Student: A cysteine lies among loops rich in isoleucine at this site on HypA, a hydrogenase maturation factor from Bacillales. The target sequence is: MHEMSLMGDILQLVQEDALEKRINNISKVELIVGEISNAMPDALRMAFDIFRDQNLHLFHKEAELIIHLEEAKAECVICGVQYQPTQKIALCPNCQIPSGKILTGETFQVLSYEGSHE

The starting design, an 86-residue helical minibinder, is: SYLERLAQQAKDIWLKLEKFHKKAKDKEEMEEKIESLIKVLVDKYAKEGSHDFVNAFIEQYKIYGSFLSKKAKKKIEQIFEDYKSQ

Co-folded model of the target and the binder:
């Protein structure tokens, strides 16, 4: 998955919401990103810096991105073990089949953003 | 080949489900877990766009699913029919 495209989509949503609410000079964007959301935090941070620097009409030059990582958890529907899956198709370490139901770790969304209200 | 690998993966799952079923003390309870797993597996693979795997899983059921009770087979086949109708 391409983090530049994901960041572009997210920041477009932030821009549209900020315009509607008359918020400008955005200084902080907070995301929640699950471990198996297919978005890599370091790549998201690089993408944010590029978009910020190209859109200083919207962002403060020192605007920061804060990523809250959501731990991935799965539970096997056969044996009931809970474990940390590495993929959305969650292989159970005991049963060795993809019997894991994902409990957490797939989230990818904006929690909040801050800017100047006017 | 790709399709042969998917068929082998599907076969391996069915063989493991038979093993779990054979070892289970409560066969009805295990069949309910197998039904739940099949629903989760079909739905997840469909969402990820892996229809070739789901089709392989359904085809291998015809060969390796005979260990299931008539009641469980009816429910599992309904899951497969629901998938095919979407």
């Amino acid at each position: 998955m391409h983090e530049m495209s994901l960041m572009g989509d997210i920041l477009q949503l932030v821009q549209e919401d900020a315009l509607e609410k008359r918020i400008n000079n955005i200084s902080k964007v907070e995301l929640i990103v699950g471990e198996i959301s297919n978005a890599m935090p370091d790549a998201l941070r690089m993408a944010f810096d590029i978009f910020r620097d190209q859109n200083l009409h919207l962002f403060h030059k020192e605007a920061e991105l804060i990523i809250h990582l959501e731990e991935a958890k799965a539970e096997c529907v056969i044996c009931g073990v809970q474990y940390q899956p590495t993929q959305k198709i969650a292989l159970c370490p005991n049963c060795q089949i993809p019997s894991g139901k994902i409990l957490t770790g797939e989230t990818f969304q904006v929690l909040s953003y801050e800017g100047s209200h006017e | 080949s790709y399709l042969e690998r998917l068929a082998q993966q599907a076969k391996d799952i069915w063989l493991k489900l038979e093993k779990f079923h054979k070892k289970a003390k409560d066969k009805e309870e295990m069949e309910e877990k197998i039904e739940s797993l099949i629903k989760v597996l079909v739905d997840k693979y469909a969402k990820e766009g892996s229809h070739d795997f789901v089709n392989a899983f359904i085809e291998q059921y015809k060969i390796y699913g005979s260990f299931l009770s008539k009641k469980a087979k009816k429910k599992i086949e309904q899951i497969f029919e629901d998938y095919k109708s979407q």

How do they meet?

Tutor: Every structure and binding outcome here is computed rather than measured. The binder's first two helices lie against that cysteine, C95, and the target's nonpolar V77, I78, I89, I97 and P98, with its charged K88 and E106 nearby. Each candidate is compared with the template, meaning the best design so far.

Student: Is A7N an improvement over the starting template?

Tutor: No, it's a predicted step backward. The binder's A7, in helix 1, has no steady target contact, and the variant cannot be placed reliably, so contacts don't explain the loss.

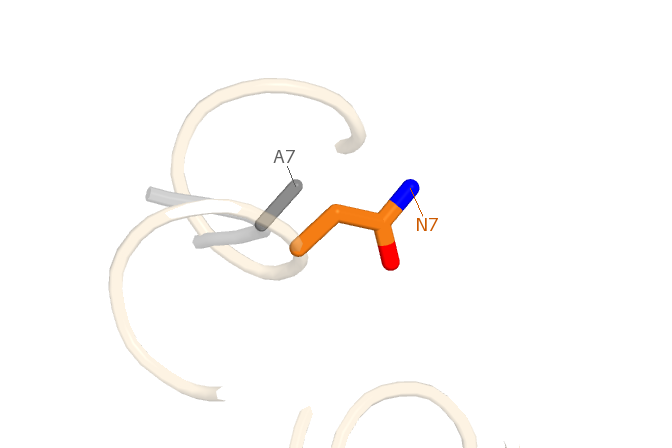
A7N has no target residue near enough to draw; close-ups show old side chains in gray, new ones in orange and target residues in blue. These views use one predicted model apiece and draw its polar contacts as dashes; the description keeps to bonds found in a majority of the models.

Student: Is the Y45V version a better binder?

Tutor: No, it's predicted to be poorer. Y45, in binder helix 2, rests against target I89, while the valine variant has no dependable placement. A short, branched side chain may not reach as the ring does.

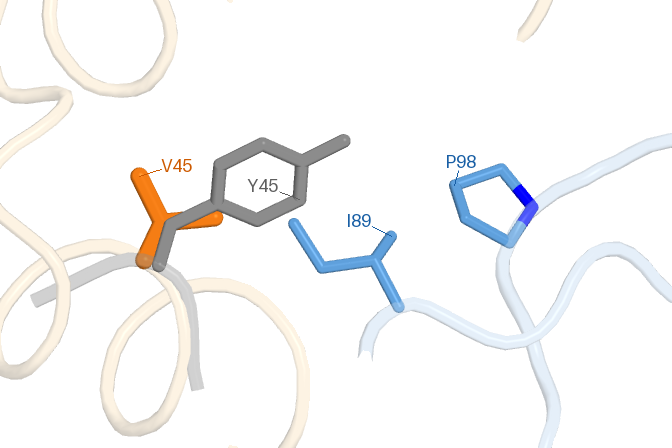
Y45V is shown with target I89 and P98.

Student: Does L37Y show enhanced affinity?

Tutor: No, predicted affinity is greatly diminished. L37, in binder helix 2, nestles among target V77, I78, I97 and S99. With tyrosine, the binding arrangement becomes uncertain, plausibly because the ring is too bulky for that space.

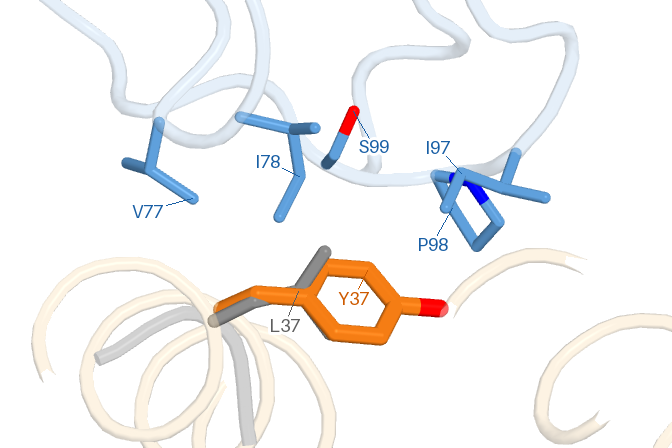
L37Y is shown with target V77, I78, I97, P98 and S99.

Student: Is S36A expected to keep, gain or lose binding?

Tutor: It's expected to keep it, and the template stays. Serine and alanine both just graze target V77 from binder helix 2, which suggests the hydroxyl contributes little.

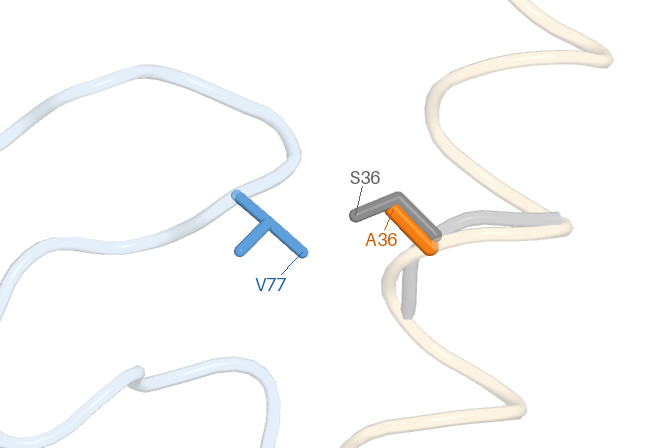
S36A appears beside target V77.

Student: Does L37V improve complementarity at the interface?

Tutor: No, modelled binding is about unchanged, so leucine stays. Valine still meets target V77, I78 and S99 but gives up I97. Apparently this position can do without leucine's full reach.

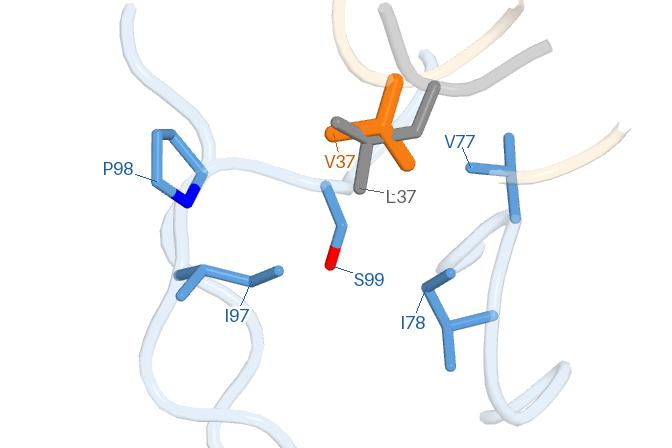
L37V appears with target V77, I78, I97, P98 and S99.

Student: Is F20M an improvement over the template?

Tutor: No, it's a large predicted step backward. F20, in binder helix 1, lies against target I78 and C95, and the methionine variant yields no trustworthy complex. A flexible chain, though nonpolar, may be a poor substitute for a flat, rigid ring.

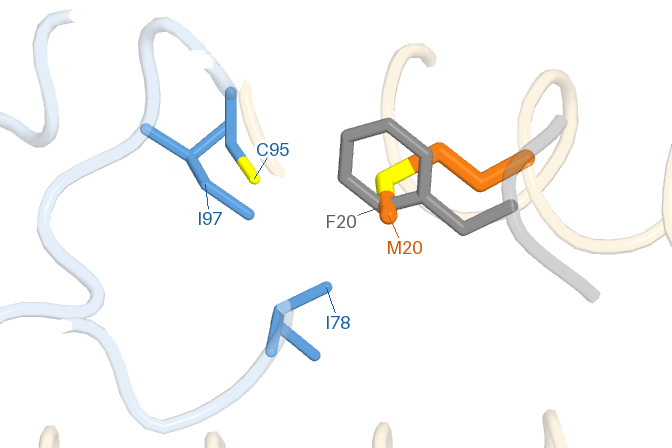
F20M is shown with target I78, C95 and I97.

Student: Does F20Y make a better binder?

Tutor: No, a much poorer one is predicted. Tyrosine retains the ring that meets target I78 and C95, yet its own contacts are uncertain. The added hydroxyl may crowd the site or be buried without a hydrogen-bond partner.

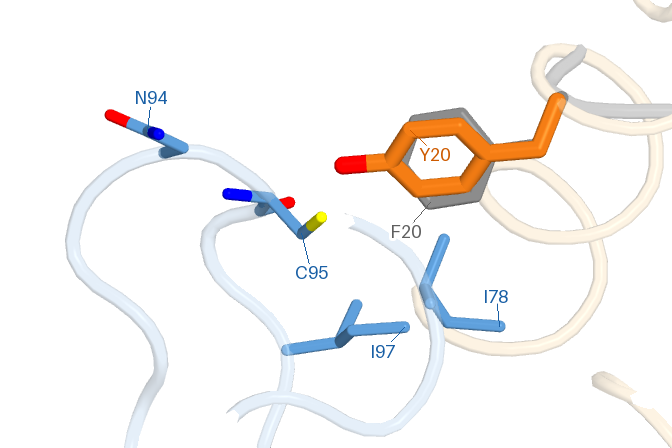
F20Y is laid onto the earlier design's pose, with target I78, N94, C95 and I97.

Student: Is affinity enhanced by F20I?

Tutor: No, computed affinity is diminished. No reliable arrangement shows whether isoleucine keeps phenylalanine's contacts with target I78 and C95. Its smaller, branched shape probably covers that surface less well.

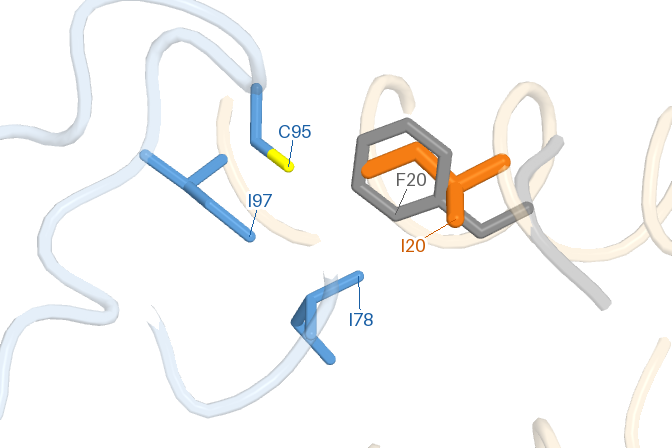
F20I is drawn beside target I78, C95 and I97.

Student: Should E48Q keep, gain or lose binding?

Tutor: It's predicted to lose a great deal. E48, in binder helix 2, only brushes target K88, and the glutamine variant's placement is unresolved. Glutamine is similar in size but neutral, so attraction to that lysine may matter more than the light contact suggests.

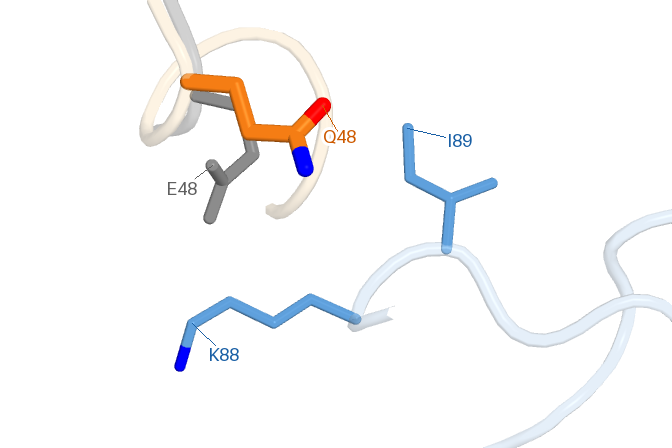
E48Q is shown with target K88 and I89.

Student: Does K44L improve the fit to the target?

Tutor: No, modelled binding worsens. K44, in binder helix 2, lies along target K88 and forms a salt bridge with target E106. The leucine variant cannot be positioned with confidence. Perhaps a bulky, branched hydrocarbon sits badly between those charged neighbours.

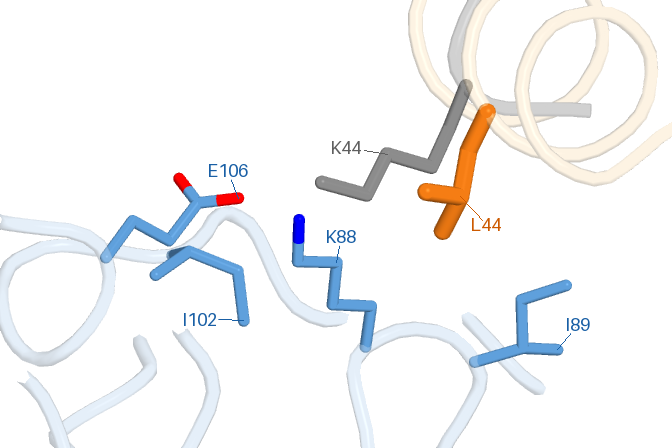
K44L appears with target K88, I89, I102 and E106.

Student: Is the F20L candidate an improvement?

Tutor: No, the prediction is a long step backward. Phenylalanine's packing against target I78 and C95 gives way to an uncertain complex. Taken with the other substitutions here, this suggests that shape matters as well as hydrophobicity.

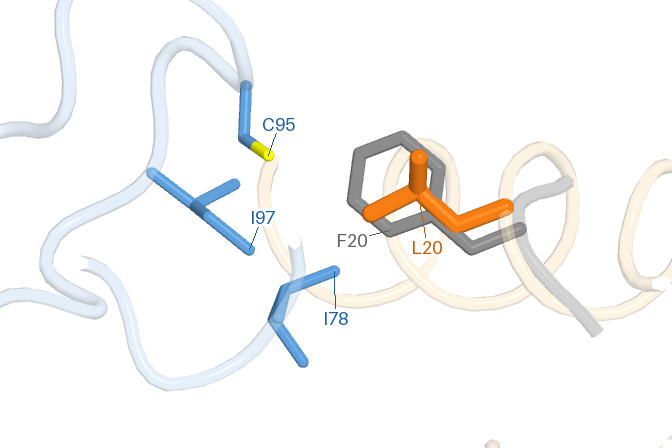
F20L appears with target I78, C95 and I97.

Student: Is the K44S version a better binder?

Tutor: Yes, it's predicted to be better, and it becomes the template. Serine gives up the salt bridge to target E106 and only skims target K88 and I89. Elsewhere, binder V40 gains contact with target K101, and binder L41 and Y45 with target P98. A small side chain may let helix 2 settle closer, which leucine would not allow, and that could outweigh the lost bridge.

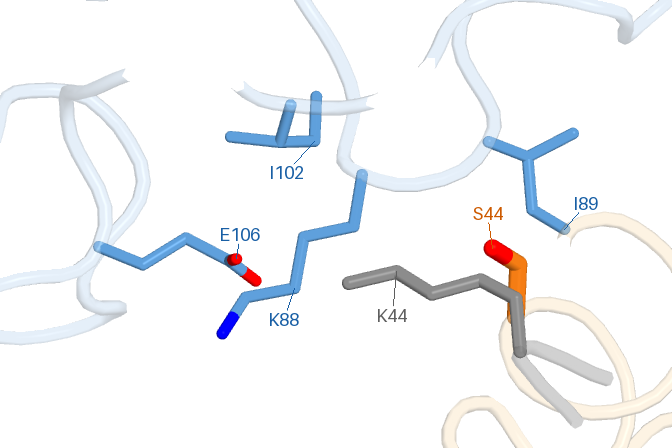
K44S is shown with target K88, I89, I102 and E106.

Student: Does S50Q enhance affinity over that template?

Tutor: Yes, predicted affinity is enhanced, and the mutation is carried forward with K44S. S50, in a binder loop, has no steady target contact, whereas glutamine lightly touches target I89. Binder F20 also picks up target I97. A small shift in seating may be responsible, since the glutamine's own contact explains little.

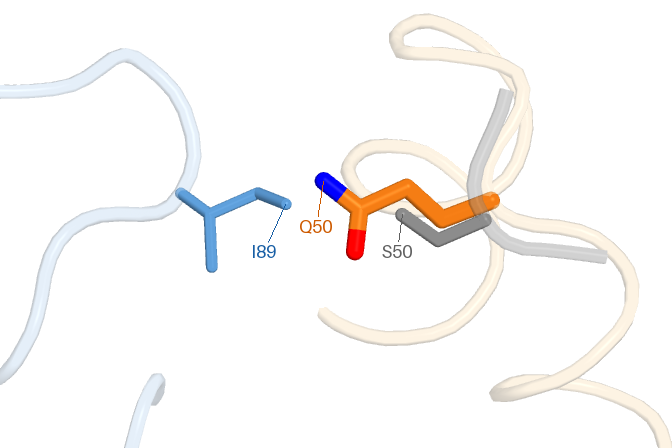
S50Q appears beside target I89.

Student: Would E48K keep, gain or lose binding?

Tutor: It's expected to lose heavily. In this template, binder E48 presses against target K88 and I89, but with lysine no dependable arrangement emerges. Repulsion from K88 is plausible, and together with the glutamine result it points to a preference for negative charge.

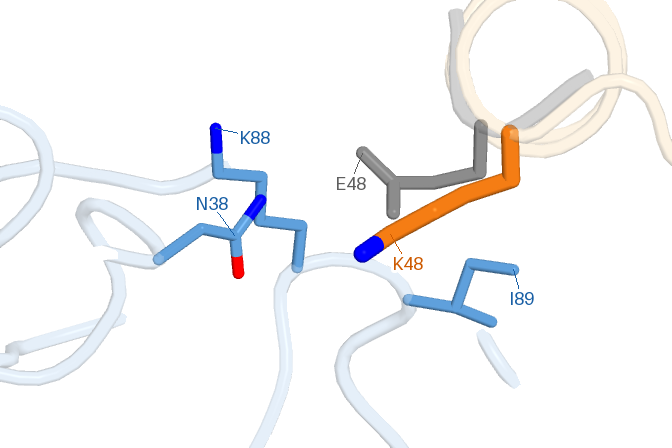
E48K is shown with target N38, K88 and I89.

Student: Does L37A improve complementarity?

Tutor: Yes, modelled binding improves, and alanine joins the template. Where leucine meets target V77, I78, I97 and S99, alanine keeps only I78. However, binder L17 now reaches target I97, and binder S44 sits against target I89. With tyrosine far worse and valine level, the likely reading is that removing enough bulk here lets neighbouring residues close in.

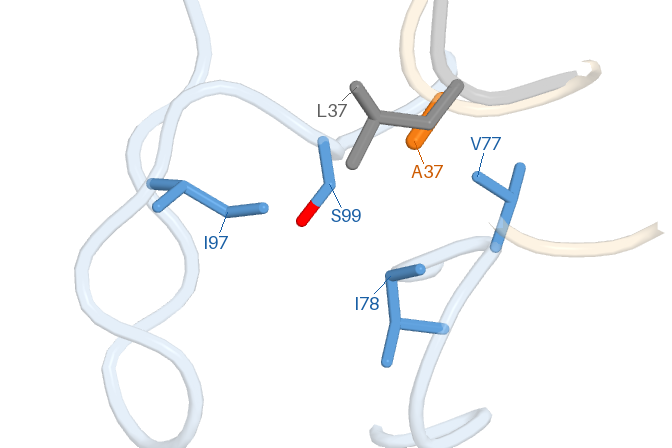
L37A is drawn with target V77, I78, I97 and S99.

Student: Is Y64H an improvement over the template?

Tutor: No, it's predicted to be on par, and isn't carried forward. Neither tyrosine nor histidine makes steady contact with the target from this position in binder helix 3, which fits the lack of change.

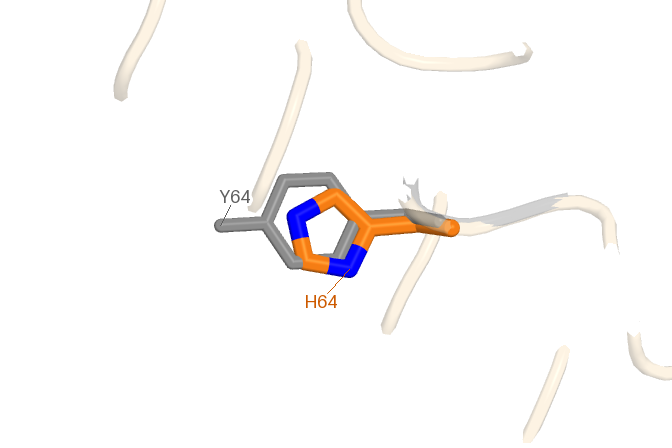
Y64H is shown with no target residue close enough to draw.

Student: Does Y45W make a better binder?

Tutor: No, it's predicted to be poorer, so tyrosine stays. Both rings lie against target I89 and P98, so the contacts alone don't explain it. Since valine also fares worse, tyrosine's size and shape may suit this spot better than either alternative.

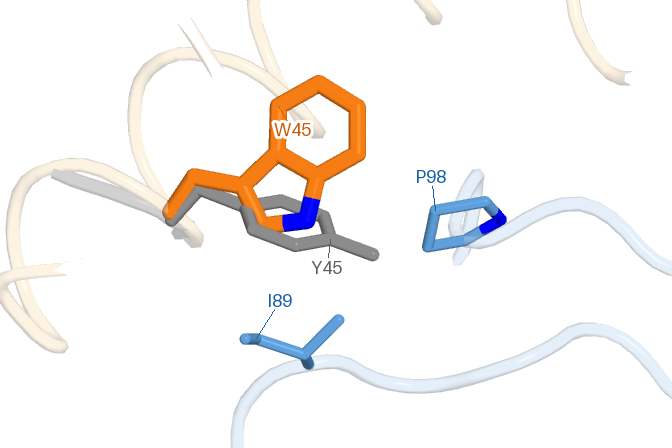
Y45W appears with target I89 and P98.

Student: Which candidate ranks best overall?

Tutor: L37A/K44S/S50Q, which is predicted to bind far better than the start and has a confidently modelled interface. Its sequence is: SYLERLAQQAKDIWLKLEKFHKKAKDKEEMEEKIESAIKVLVDSYAKEGQHDFVNAFIEQYKIYGSFLSKKAKKKIEQIFEDYKSQ

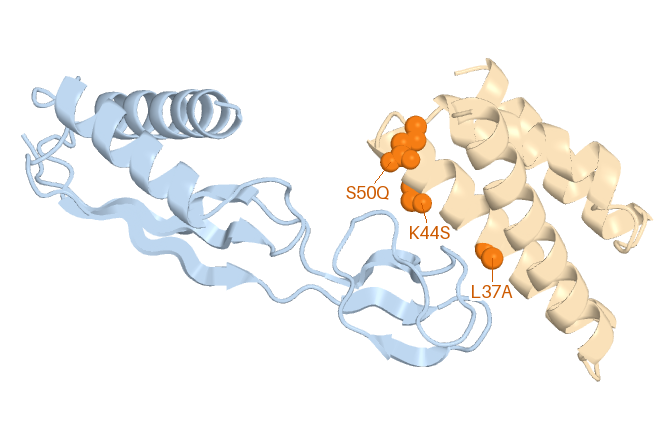
The whole final complex shows the target in pale blue and the binder in pale orange, with the L37A/K44S/S50Q side chains as orange spheres.

Student: What does this target want from a binder?

Tutor: The predictions favor two helices fitted closely against its largely nonpolar loops. On binder helix 1, I13 and L17 cover target I97, with I13 also meeting P98, while binder K16 hydrogen-bonds to the backbone of target Q96. Binder position 20 favors phenylalanine against target I78 and C95, over methionine, tyrosine, isoleucine or leucine.

On binder helix 2, they favor small residues at 37 and 44, alanine and serine respectively. In that setting, binder V40 meets target S99 and K101, and binder L41 meets target P98. Tyrosine is preferred at 45, over target I89 and P98, and glutamate at 48, beside target K88. Binder K47 forms a salt bridge with target E106, though it also lies near the like-charged K88. In the following loop, glutamine is favored over serine at 50, for less clear reasons.

The predictions argue against a bulky ring at 37, leucine at 44, valine or tryptophan at 45, and removing or reversing the charge at 48. They also favor judging a mutation across the whole interface, because a side chain that touches less of the target may let its neighbours touch more.